The surface covered by this nanobody lay near the N-terminus of a DUF3263 domain-containing protein from unclassified Nocardioides. It comprised two helical segments and the loop between them, and mixed acidic, basic and hydrophobic side chains. All structures and outcomes described here were computed, and none was checked by experiment.

Target sequence: MDTQLAPGISDEQRAMLELEGTRFKFAGRKDTVIREMFGLSPAQFAQKINWLLDQPDALRWDPVLVNRLRRLRDARAAGRRGSTWPGRR

Starting nanobody: QVQLQESGGGLVQAGGSLRLSCVASGRTISDDLVVWFRQAPGKERKFVAAIDGDIIIYAESVKGRFTISRDNAKNTVHLQMNSLKPEDTAVYYCHSVNVPLGLKYWGKGTQVTVSS

Predicted structure:
């Protein structure tokens, strides 16, 4: 509990969380926005988002957004566990 | 030939306002991702604001002070900068990306200087 986090999350980290909370029509377009705004691959971005969602400072900054994103992450993880069958058409 | 031209920079006192414009010629940018970056002397270029269709994202340090908007009739993206601070002093660059074609364009930049 007493691990001292930086004084809040950075300006760029907040923008990353907001982008993750934004609905894009096309996944490829989101990947382009990520690359042009942050210089990150989709995998690098996903890794940073997963870390940020567990930070107390992120939750403190925007609890509605962070809780929603945590629920989406948890739902994806639950679906991945339940998708060990052969692919479906 | 595709060109992006920024304008509207200048010298302004702290607390003042400027409106930057990024005008495209040679192609329509209404469906492009457009990003404003800024670069202060001796520092890395940093994200300021982005617009992609209905999606708008700001750097936290400019939220509530800066507004990005698009005027498709003039093939232009604007950055309205209010409540300017000395820390906003930088060269501001417009970056436009046509996602389907993978084409990227940069403007030459416009200087914004905010005096205390």
């Amino acid at each position: 509990m007493d691990t001292q986090l930086a004084p809040g999350i950075s300006d760029e980290q907040r923008a990353m969380l907001e982008l993750e909370g934004t609905r894009f029509k096309f996944a490829g377009r989101k990947d382009t926005v990520i690359r042009e705004m942050f210089g990150l691959s989709p995998a690098q971005f996903a890794q940073k988002i997963n870390w940020l969602l567990d930070q107390p400072d992120a939750l403190r900054w925007d609890p509605v957004l962070v809780n929603r994103l945590r629920r989406l992450r948890d739902a994806r993880a639950a679906g991945r566990r339940g998708s060990t069958w052969p692919g479906r058409r | 030939q595709v060109q992006l031209q920024e304008s509207g920079g200048g010298l302004v006192q702290a607390g003042g306002s400027l409106r930057l414009s990024c005008v495209a010629s040679g192609r329509t940018i209404s469906d492009d991702l457009v990003v404003w970056f800024r670069q202060a002397p001796g520092k890395e270029r940093k994200f300021v604001a982005a617009i992609d269709g209905d999606i708008i994202i700001y750097a936290e340090s400019v939220k509530g002070r800066f507004t990005i908007s698009r005027d498709n009739a003039k093939n232009t993206v604007h950055l309205q900068m209010n409540s300017l601070k000395p820390e906003d002093t930088a060269v501001y660059y417009c970056h436009s990306v046509n996602v389907p074609l993978g084409l990227k364009y940069w403007g030459k930049g416009t200087q914004v200087t905010v005096s205390s």

Residues are numbered sequentially along each chain, not by an antibody scheme, and mutations always refer to the nanobody. In the starting model, CDR1 and CDR3 faced the target segment from R29 to E36, while CDR2 reached target L19, T22, F24, R29 and M37. The framework also took part: F47 lay against target M37, and E60, S61 and K63 met the charged target residues D11, R14 and E18. A script chose the mutations. Each variant was built on and compared with the best design up to that point, called the working design.

Given H95Y, the variant was expected to fall short of the starting design in binding the target. The CDR3 histidine had rested against target E36 and hydrogen-bonded to it, and the tyrosine did both as well, so the local contacts did not explain the loss. Nanobody K104 came close to the like-charged target R35, which may have carried a cost.

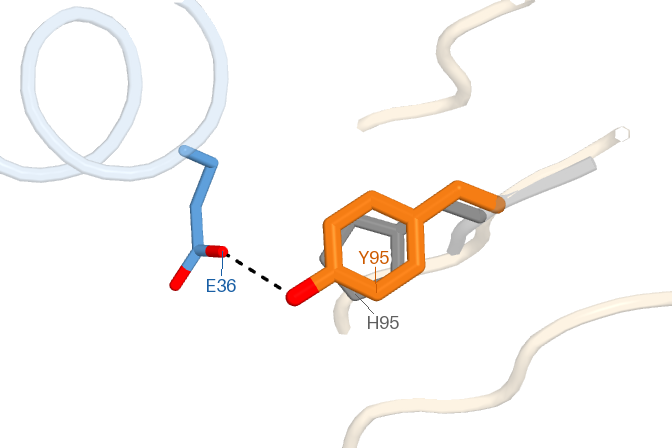
H95Y beside target E36, with the old side chain in gray, the new one in orange and target residues in blue. Each close-up shows one of several predicted models, with close polar atoms joined by dashes; the text follows the consensus of the predictions, so the two can differ.

The D31I/I55V/H95F change seemed to hurt predicted binding badly, and the variant could not be placed reliably on the target. It shortened the CDR2 side chain lying against target T22 and F24, removed the group that hydrogen-bonded to target E36, and put a hydrophobic residue where CDR1 made a backbone hydrogen bond to target R29. Any of these could have been responsible.

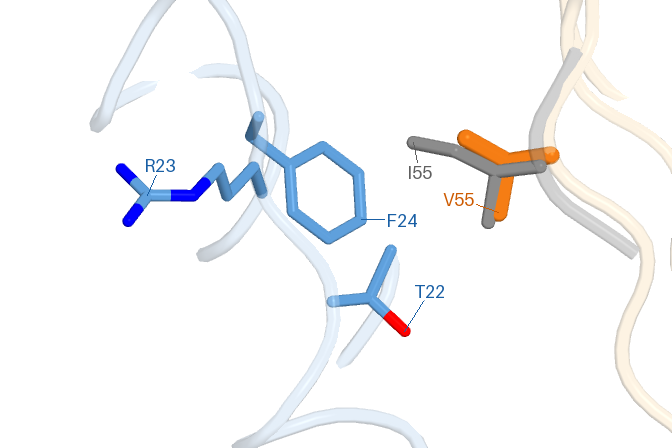
I55V near target T22, R23 and F24, with the variant laid onto the earlier design's pose.

D31T/I55L/Y58W was expected to weaken the complex. Threonine kept the backbone hydrogen bond to target R29, leucine still met target T22 and F24, and the CDR2 tryptophan only grazed target A15 and E18. Nanobody K104 again approached target R35, but the contacts otherwise offered little explanation.

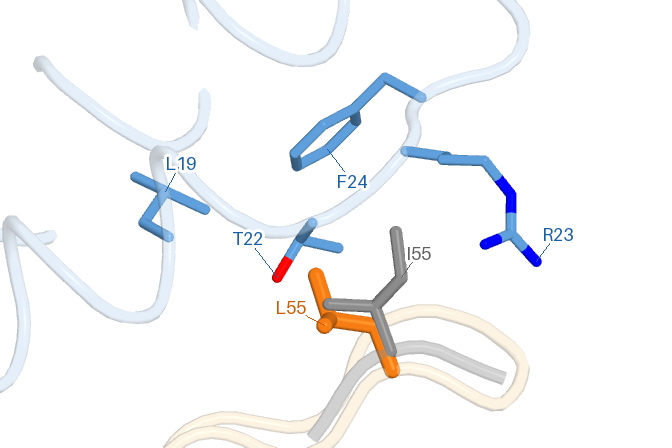
I55L with target L19, T22, R23 and F24.

The D31Q/D52W/V99Y variant was a weaker predicted binder than the working design. Tryptophan at CDR2 position 52 spread over target R29, T32 and V33 but gave up the salt bridge to R29, and Q31 lost the backbone hydrogen bond to the same arginine. In CDR3, Y99 met target G28 and R29 where valine had met R29 and T32. Aromatic bulk apparently did not make up for the lost polar bonds.

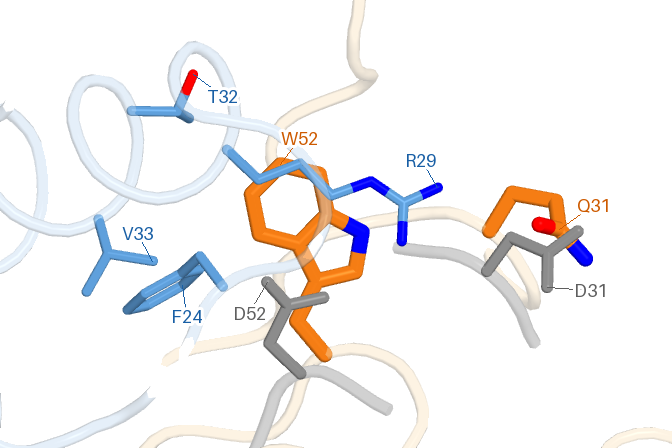
D52W and D31Q with target F24, R29, T32 and V33.

Turning to D31S/D52N/V99A, the prediction was for poorer binding, with no dependable pose. Asparagine resembles aspartate in shape but lacks the charge needed for a salt bridge to target R29. The variant also removed the CDR1 acid and trimmed the valine that had lain against target R29 and T32, so all three mutations altered the surroundings of that arginine.

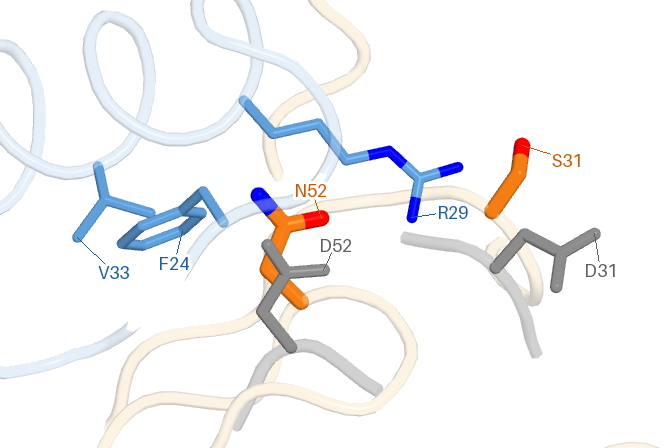
D52N and D31S with target F24, R29 and V33.

With D52E/I55L/Y58T, the variant was expected to fall far short of the working design, and its position on the target was unresolved. Glutamate kept the charge that had paired with target R29 but carried it on a longer arm, and leucine changed the branching beside target T22 and F24. Y58 had made only marginal contact with target A15. A sensitivity to shape in CDR2 was plausible, though unproven.

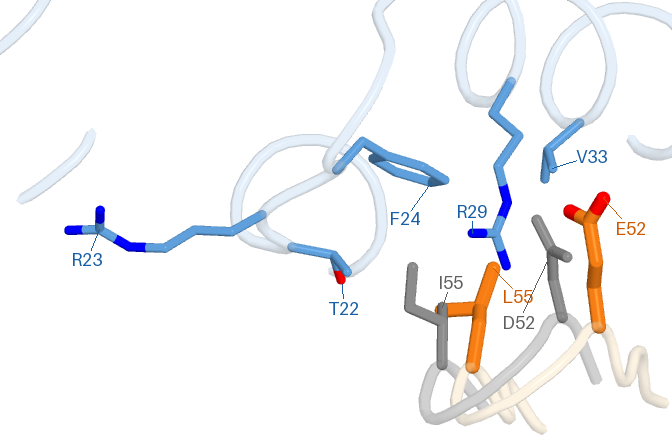
I55L and D52E with target T22, R23, F24, R29 and V33.

The A59I change seemed to help binding in the model. Alanine at this CDR2 position had scarcely reached target D11, whereas isoleucine sat firmly against it. As the only mutation, it could take the credit, and the likely reason was that a larger side chain filled unused space beside the target helix. This variant became the working design.

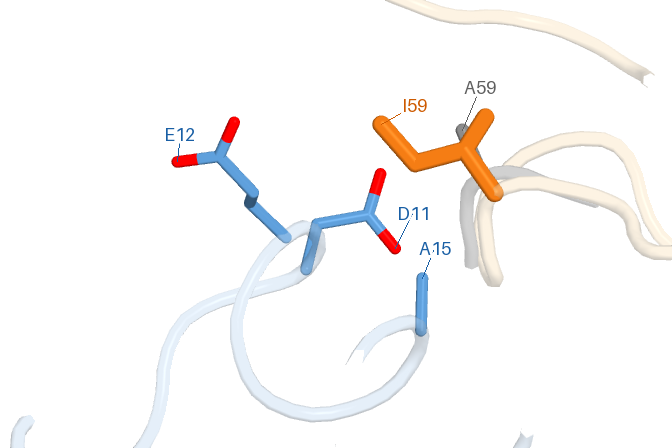
A59I with target D11, E12 and A15.

I59Y/N98Y/V99E was expected to weaken the complex severely, and no trustworthy pose emerged. It replaced the isoleucine against target D11 with a ring, added another ring at a CDR3 position that had no stable contact, and put an acid in place of the valine beside target R29 and T32. Without a pose, the loss could not be traced to any one of them.

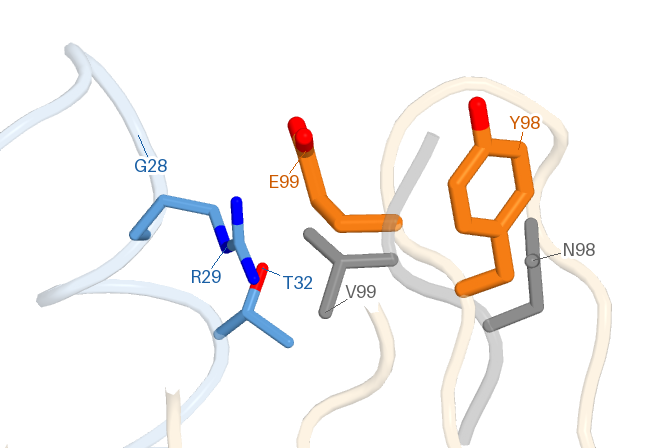
V99E and N98Y with target G28, R29 and T32.

The I57F/Y58W/V99D variant was modelled as a weaker binder than the working design. In CDR2, phenylalanine kept the isoleucine's contacts with target L19 and M37 and added T22, F24 and V33, while W58 stayed at the margin by target A15. D99 hydrogen-bonded to target T32 and formed a salt bridge with target R35, but no longer lay against R29. These mostly favorable-looking contacts did not account for the result.

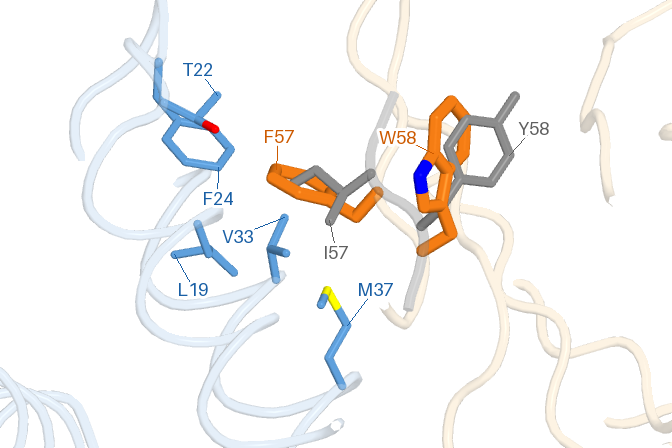
I57F with target L19, T22, F24, V33 and M37.

As for I59A/V97S/V99I, it hurt predicted binding. Returning to alanine gave up the firm contact with target D11, undoing a known gain. In CDR3, serine only brushed target E36 where valine had rested against it, and nanobody H95 lost its hydrogen bond to that glutamate. I99 met target R29 and T32 as valine had, so the two smaller side chains were the likelier cause.

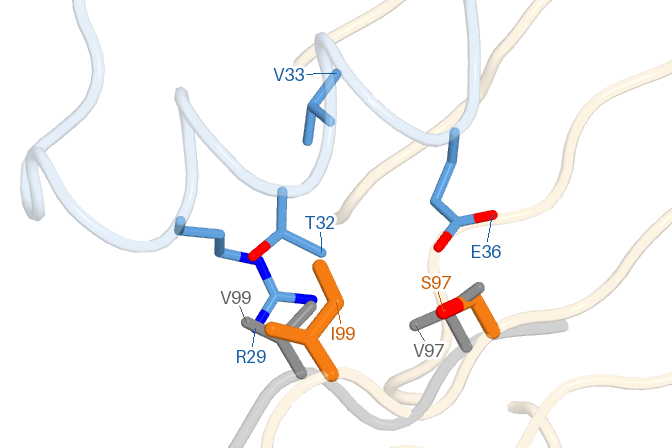
V99I and V97S with target R29, T32, V33 and E36.

Given Y58R/I59Y/V99E, the variant was expected to surpass the working design in binding the target. Where isoleucine had met only target D11, Y59 lay against D11, E12, A15, M37 and F38 and hydrogen-bonded to the M37 backbone. A ring tipped with a hydroxyl suits such a partly hydrophobic, partly polar site. E99 kept the valine's contacts and added a salt bridge to target R29 and a hydrogen bond to target T32. R58 only skimmed target M37.

Elsewhere, nanobody D31 gained contact with target F26 and nanobody F37 with target E36, while I57 lost target L19. I59Y and V99E had earlier fared very poorly alongside N98Y and without Y58R, so their value appeared to depend on their neighbors. All three mutations were carried forward.

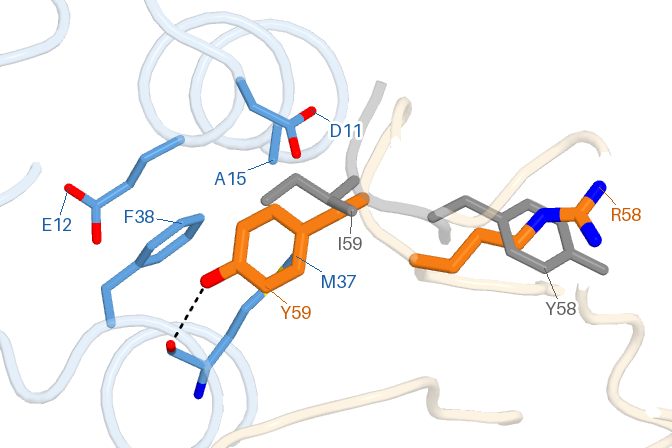
I59Y and Y58R with target D11, E12, A15, M37 and F38.

The D32Q/I55W/E99H change seemed to do great harm to predicted binding, leaving the pose uncertain. Histidine removed the acid that paired with target R29, and tryptophan may have been too bulky for the space by target T22 and F24. The CDR1 aspartate at position 32 had made only glancing contact with R29, but its loss took more negative charge from that area.

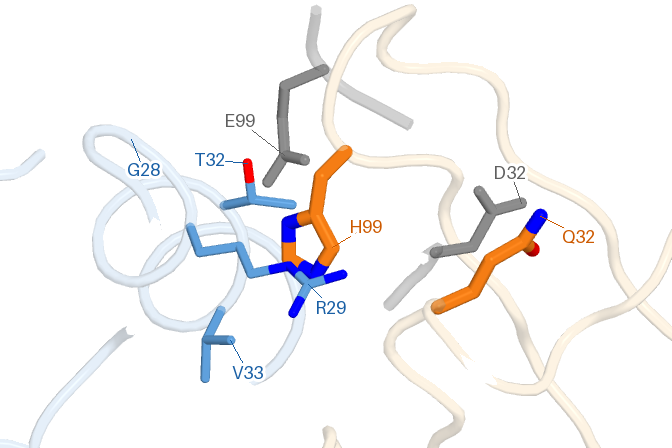
E99H and D32Q with target G28, R29, T32 and V33.

I55W/Y59N/E99N was expected to leave the complex much weaker, and the model found no convincing placement. Asparagine at 59 was presumably too short to span the site between target D11 and F38, and at 99 it could not form the salt bridge to target R29. Tryptophan again stood in for the isoleucine by target T22 and F24, so the effects could not be separated.

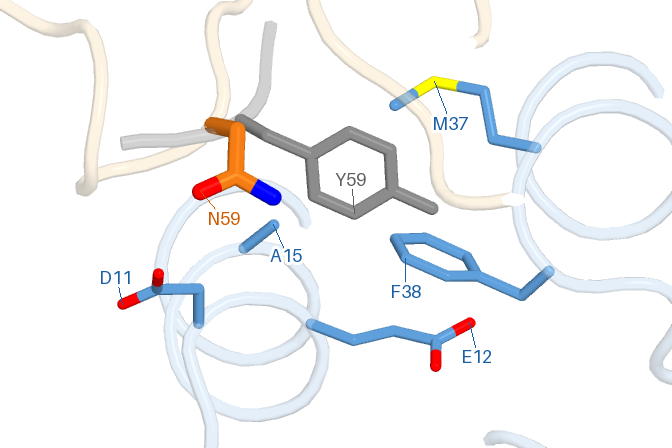
Y59N with target D11, E12, A15, M37 and F38.

The L33V/D52N/Y59R variant was a far weaker predicted binder than the working design and had no reliable pose. Valine shortened the CDR1 side chain that lay on target R29, T32 and V33, and asparagine removed a salt bridge to R29. Arginine at 59 might have complemented target D11 and E12, but it was probably a poor substitute for a ring against A15, M37 and F38.

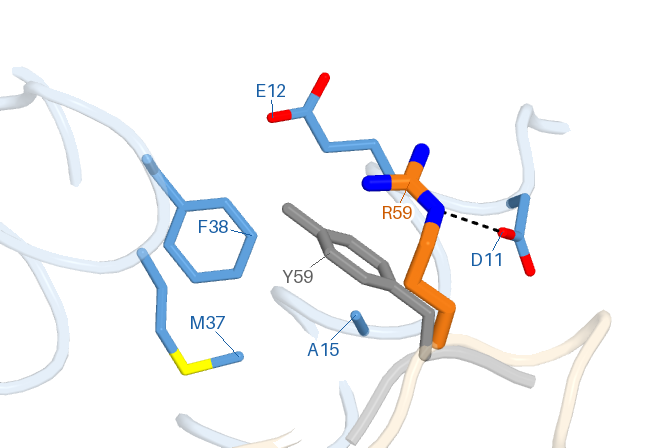
Y59R with target D11, E12, A15, M37 and F38.

Moving to T28S/H95Y/N98Y, the prediction was for better binding. N98 had made no lasting contact, whereas Y98 lay against target F26, pairing two aromatic rings at the target loop. Y95 rested on target E36 without the histidine's hydrogen bond, and CDR1 position 28 made no stable contact as either residue. Nanobody D31 gained a salt bridge to target K25, and V97 a backbone hydrogen bond to target R29.

H95Y alone had been unfavorable in the starting design, and N98Y had been part of an earlier large loss. The closer fit around the loop was a plausible source of the gain, but no mutation was isolated here. This variant became the working design.

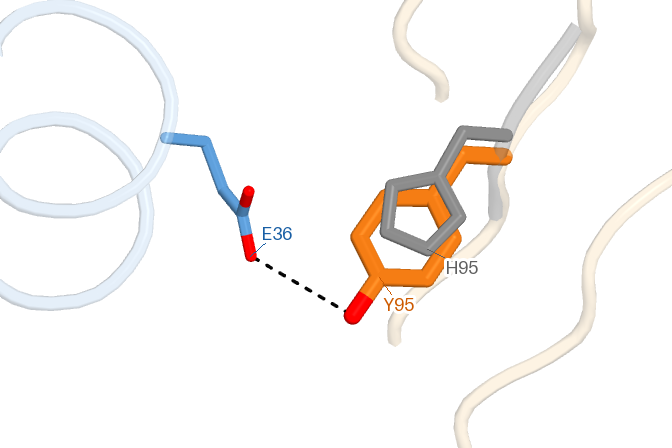
H95Y with target E36.

With D31L/I55L/Y95N, the variant was expected to fall short of the working design. Leucine at 31 kept the backbone hydrogen bond to target R29, which needs no particular side chain, but lost the salt bridge to target K25 and the contact with F26. N95 hardly reached target E36, and L55 kept the isoleucine's partners. A new salt bridge from nanobody K104 to target E36 was evidently not enough to compensate.

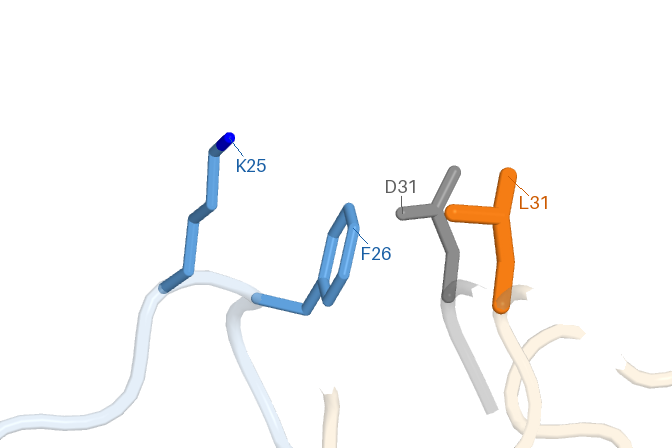
D31L with target K25 and F26.

The Y59A/Y95H/P100A change seemed to hurt predicted binding greatly, and the nanobody shifted on the target. Alanine at 59 kept only a faint touch on target D11 in place of the tyrosine's broad contact. In CDR3, A100 lost the proline's contact with target F26, and nanobody D31 also let go of target K25 and F26. H95 regained its hydrogen bond to target E36, but the hold on both the loop and the site around target A15 had loosened.

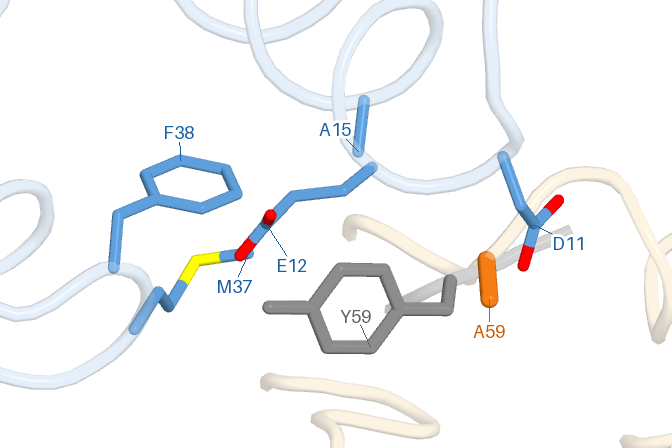
Y59A with target D11, E12, A15, M37 and F38.

D52E/Y59A/E99V was expected to weaken the complex sharply, and no pose could be assigned with confidence. It removed the tyrosine ring from beside target A15, M37 and F38 and altered both acids paired with target R29, lengthening one and making the other hydrophobic. A59 and V99 had been tolerated in the starting design, but here they gave up contacts gained since.

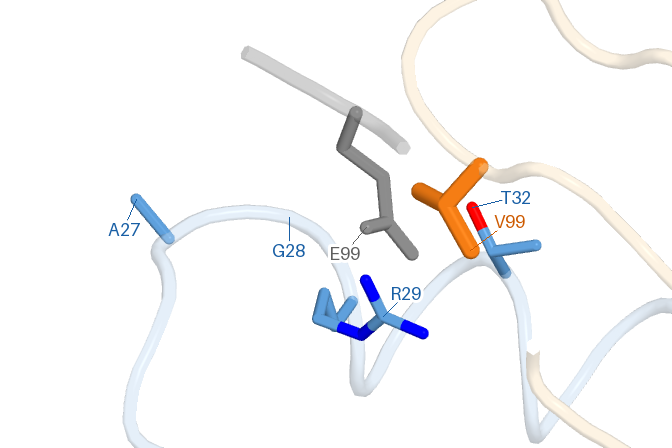
E99V with target A27, G28, R29 and T32.

The D31S/Y98I/E99R variant was modelled as a much weaker binder than the working design, without a settled pose. Serine removed the charge that paired with target K25, and isoleucine replaced the ring against target F26. Arginine put a positive charge where glutamate had paired with target R29, so repulsion from this basic patch was a reasonable inference.

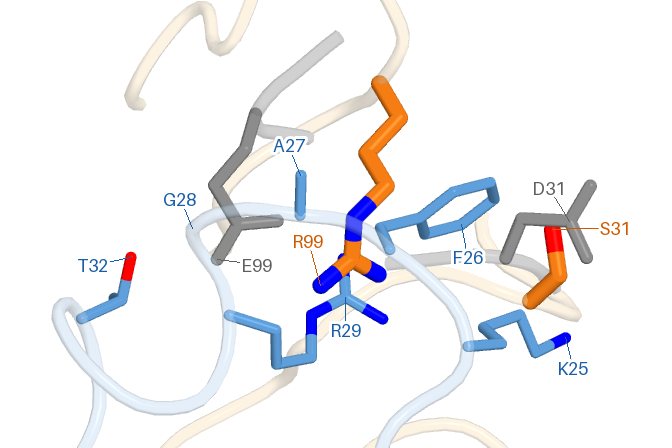
E99R and D31S with target K25, F26, A27, G28, R29 and T32, the variant laid onto the earlier design's pose.

The best design overall carried T28S/Y58R/A59Y/H95Y/N98Y/V99E relative to the start. It was predicted to bind far better than the starting nanobody, and its interface was modelled with confidence.

Final nanobody: QVQLQESGGGLVQAGGSLRLSCVASGRSISDDLVVWFRQAPGKERKFVAAIDGDIIIRYESVKGRFTISRDNAKNTVHLQMNSLKPEDTAVYYCYSVYEPLGLKYWGKGTQVTVSS

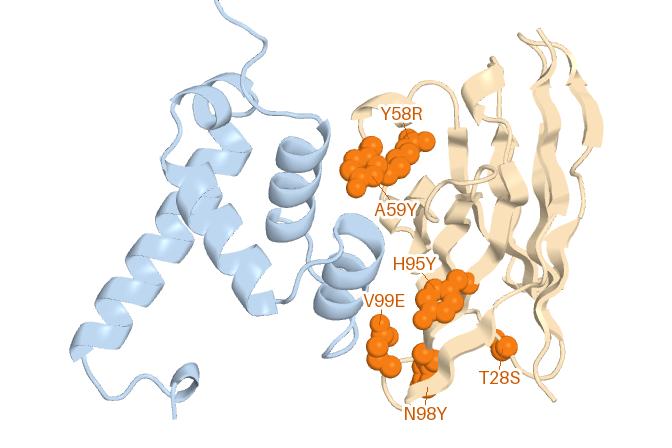
The whole final complex, with the target in pale blue, the nanobody in pale orange and side chains that differ from the start as orange spheres.

For this target, the predictions favored acids facing the basic patch: nanobody D31 for target K25, and D52 and E99 for target R29. They also favored a large side chain at 59, where isoleucine beat alanine directly and tyrosine, in the best design, reached from target D11 to M37 and F38. Nanobody Y98 and P100 supplied rings against target F26. Medium-sized hydrophobic residues at 33, 55 and 57, with framework F47, covered target F24, V33 and M37. At the edge, nanobody E60 and S61 hydrogen-bonded to target D11, and K63 paired with target E18. Tyrosine at 95, against target E36, was favored only in combination.

The predictions went against variants that replaced D31, D52 or I55, even conservatively, that swapped Y59 for a small or basic residue, or that took the acid from 99 once it was paired with target R29. Extra aromatic bulk at 52, 55, 57 or 58 appeared only in variants that lost ground, even when it added contacts. Most of these mutations were made in groups, so the preferences are best read as applying to combinations of side chains.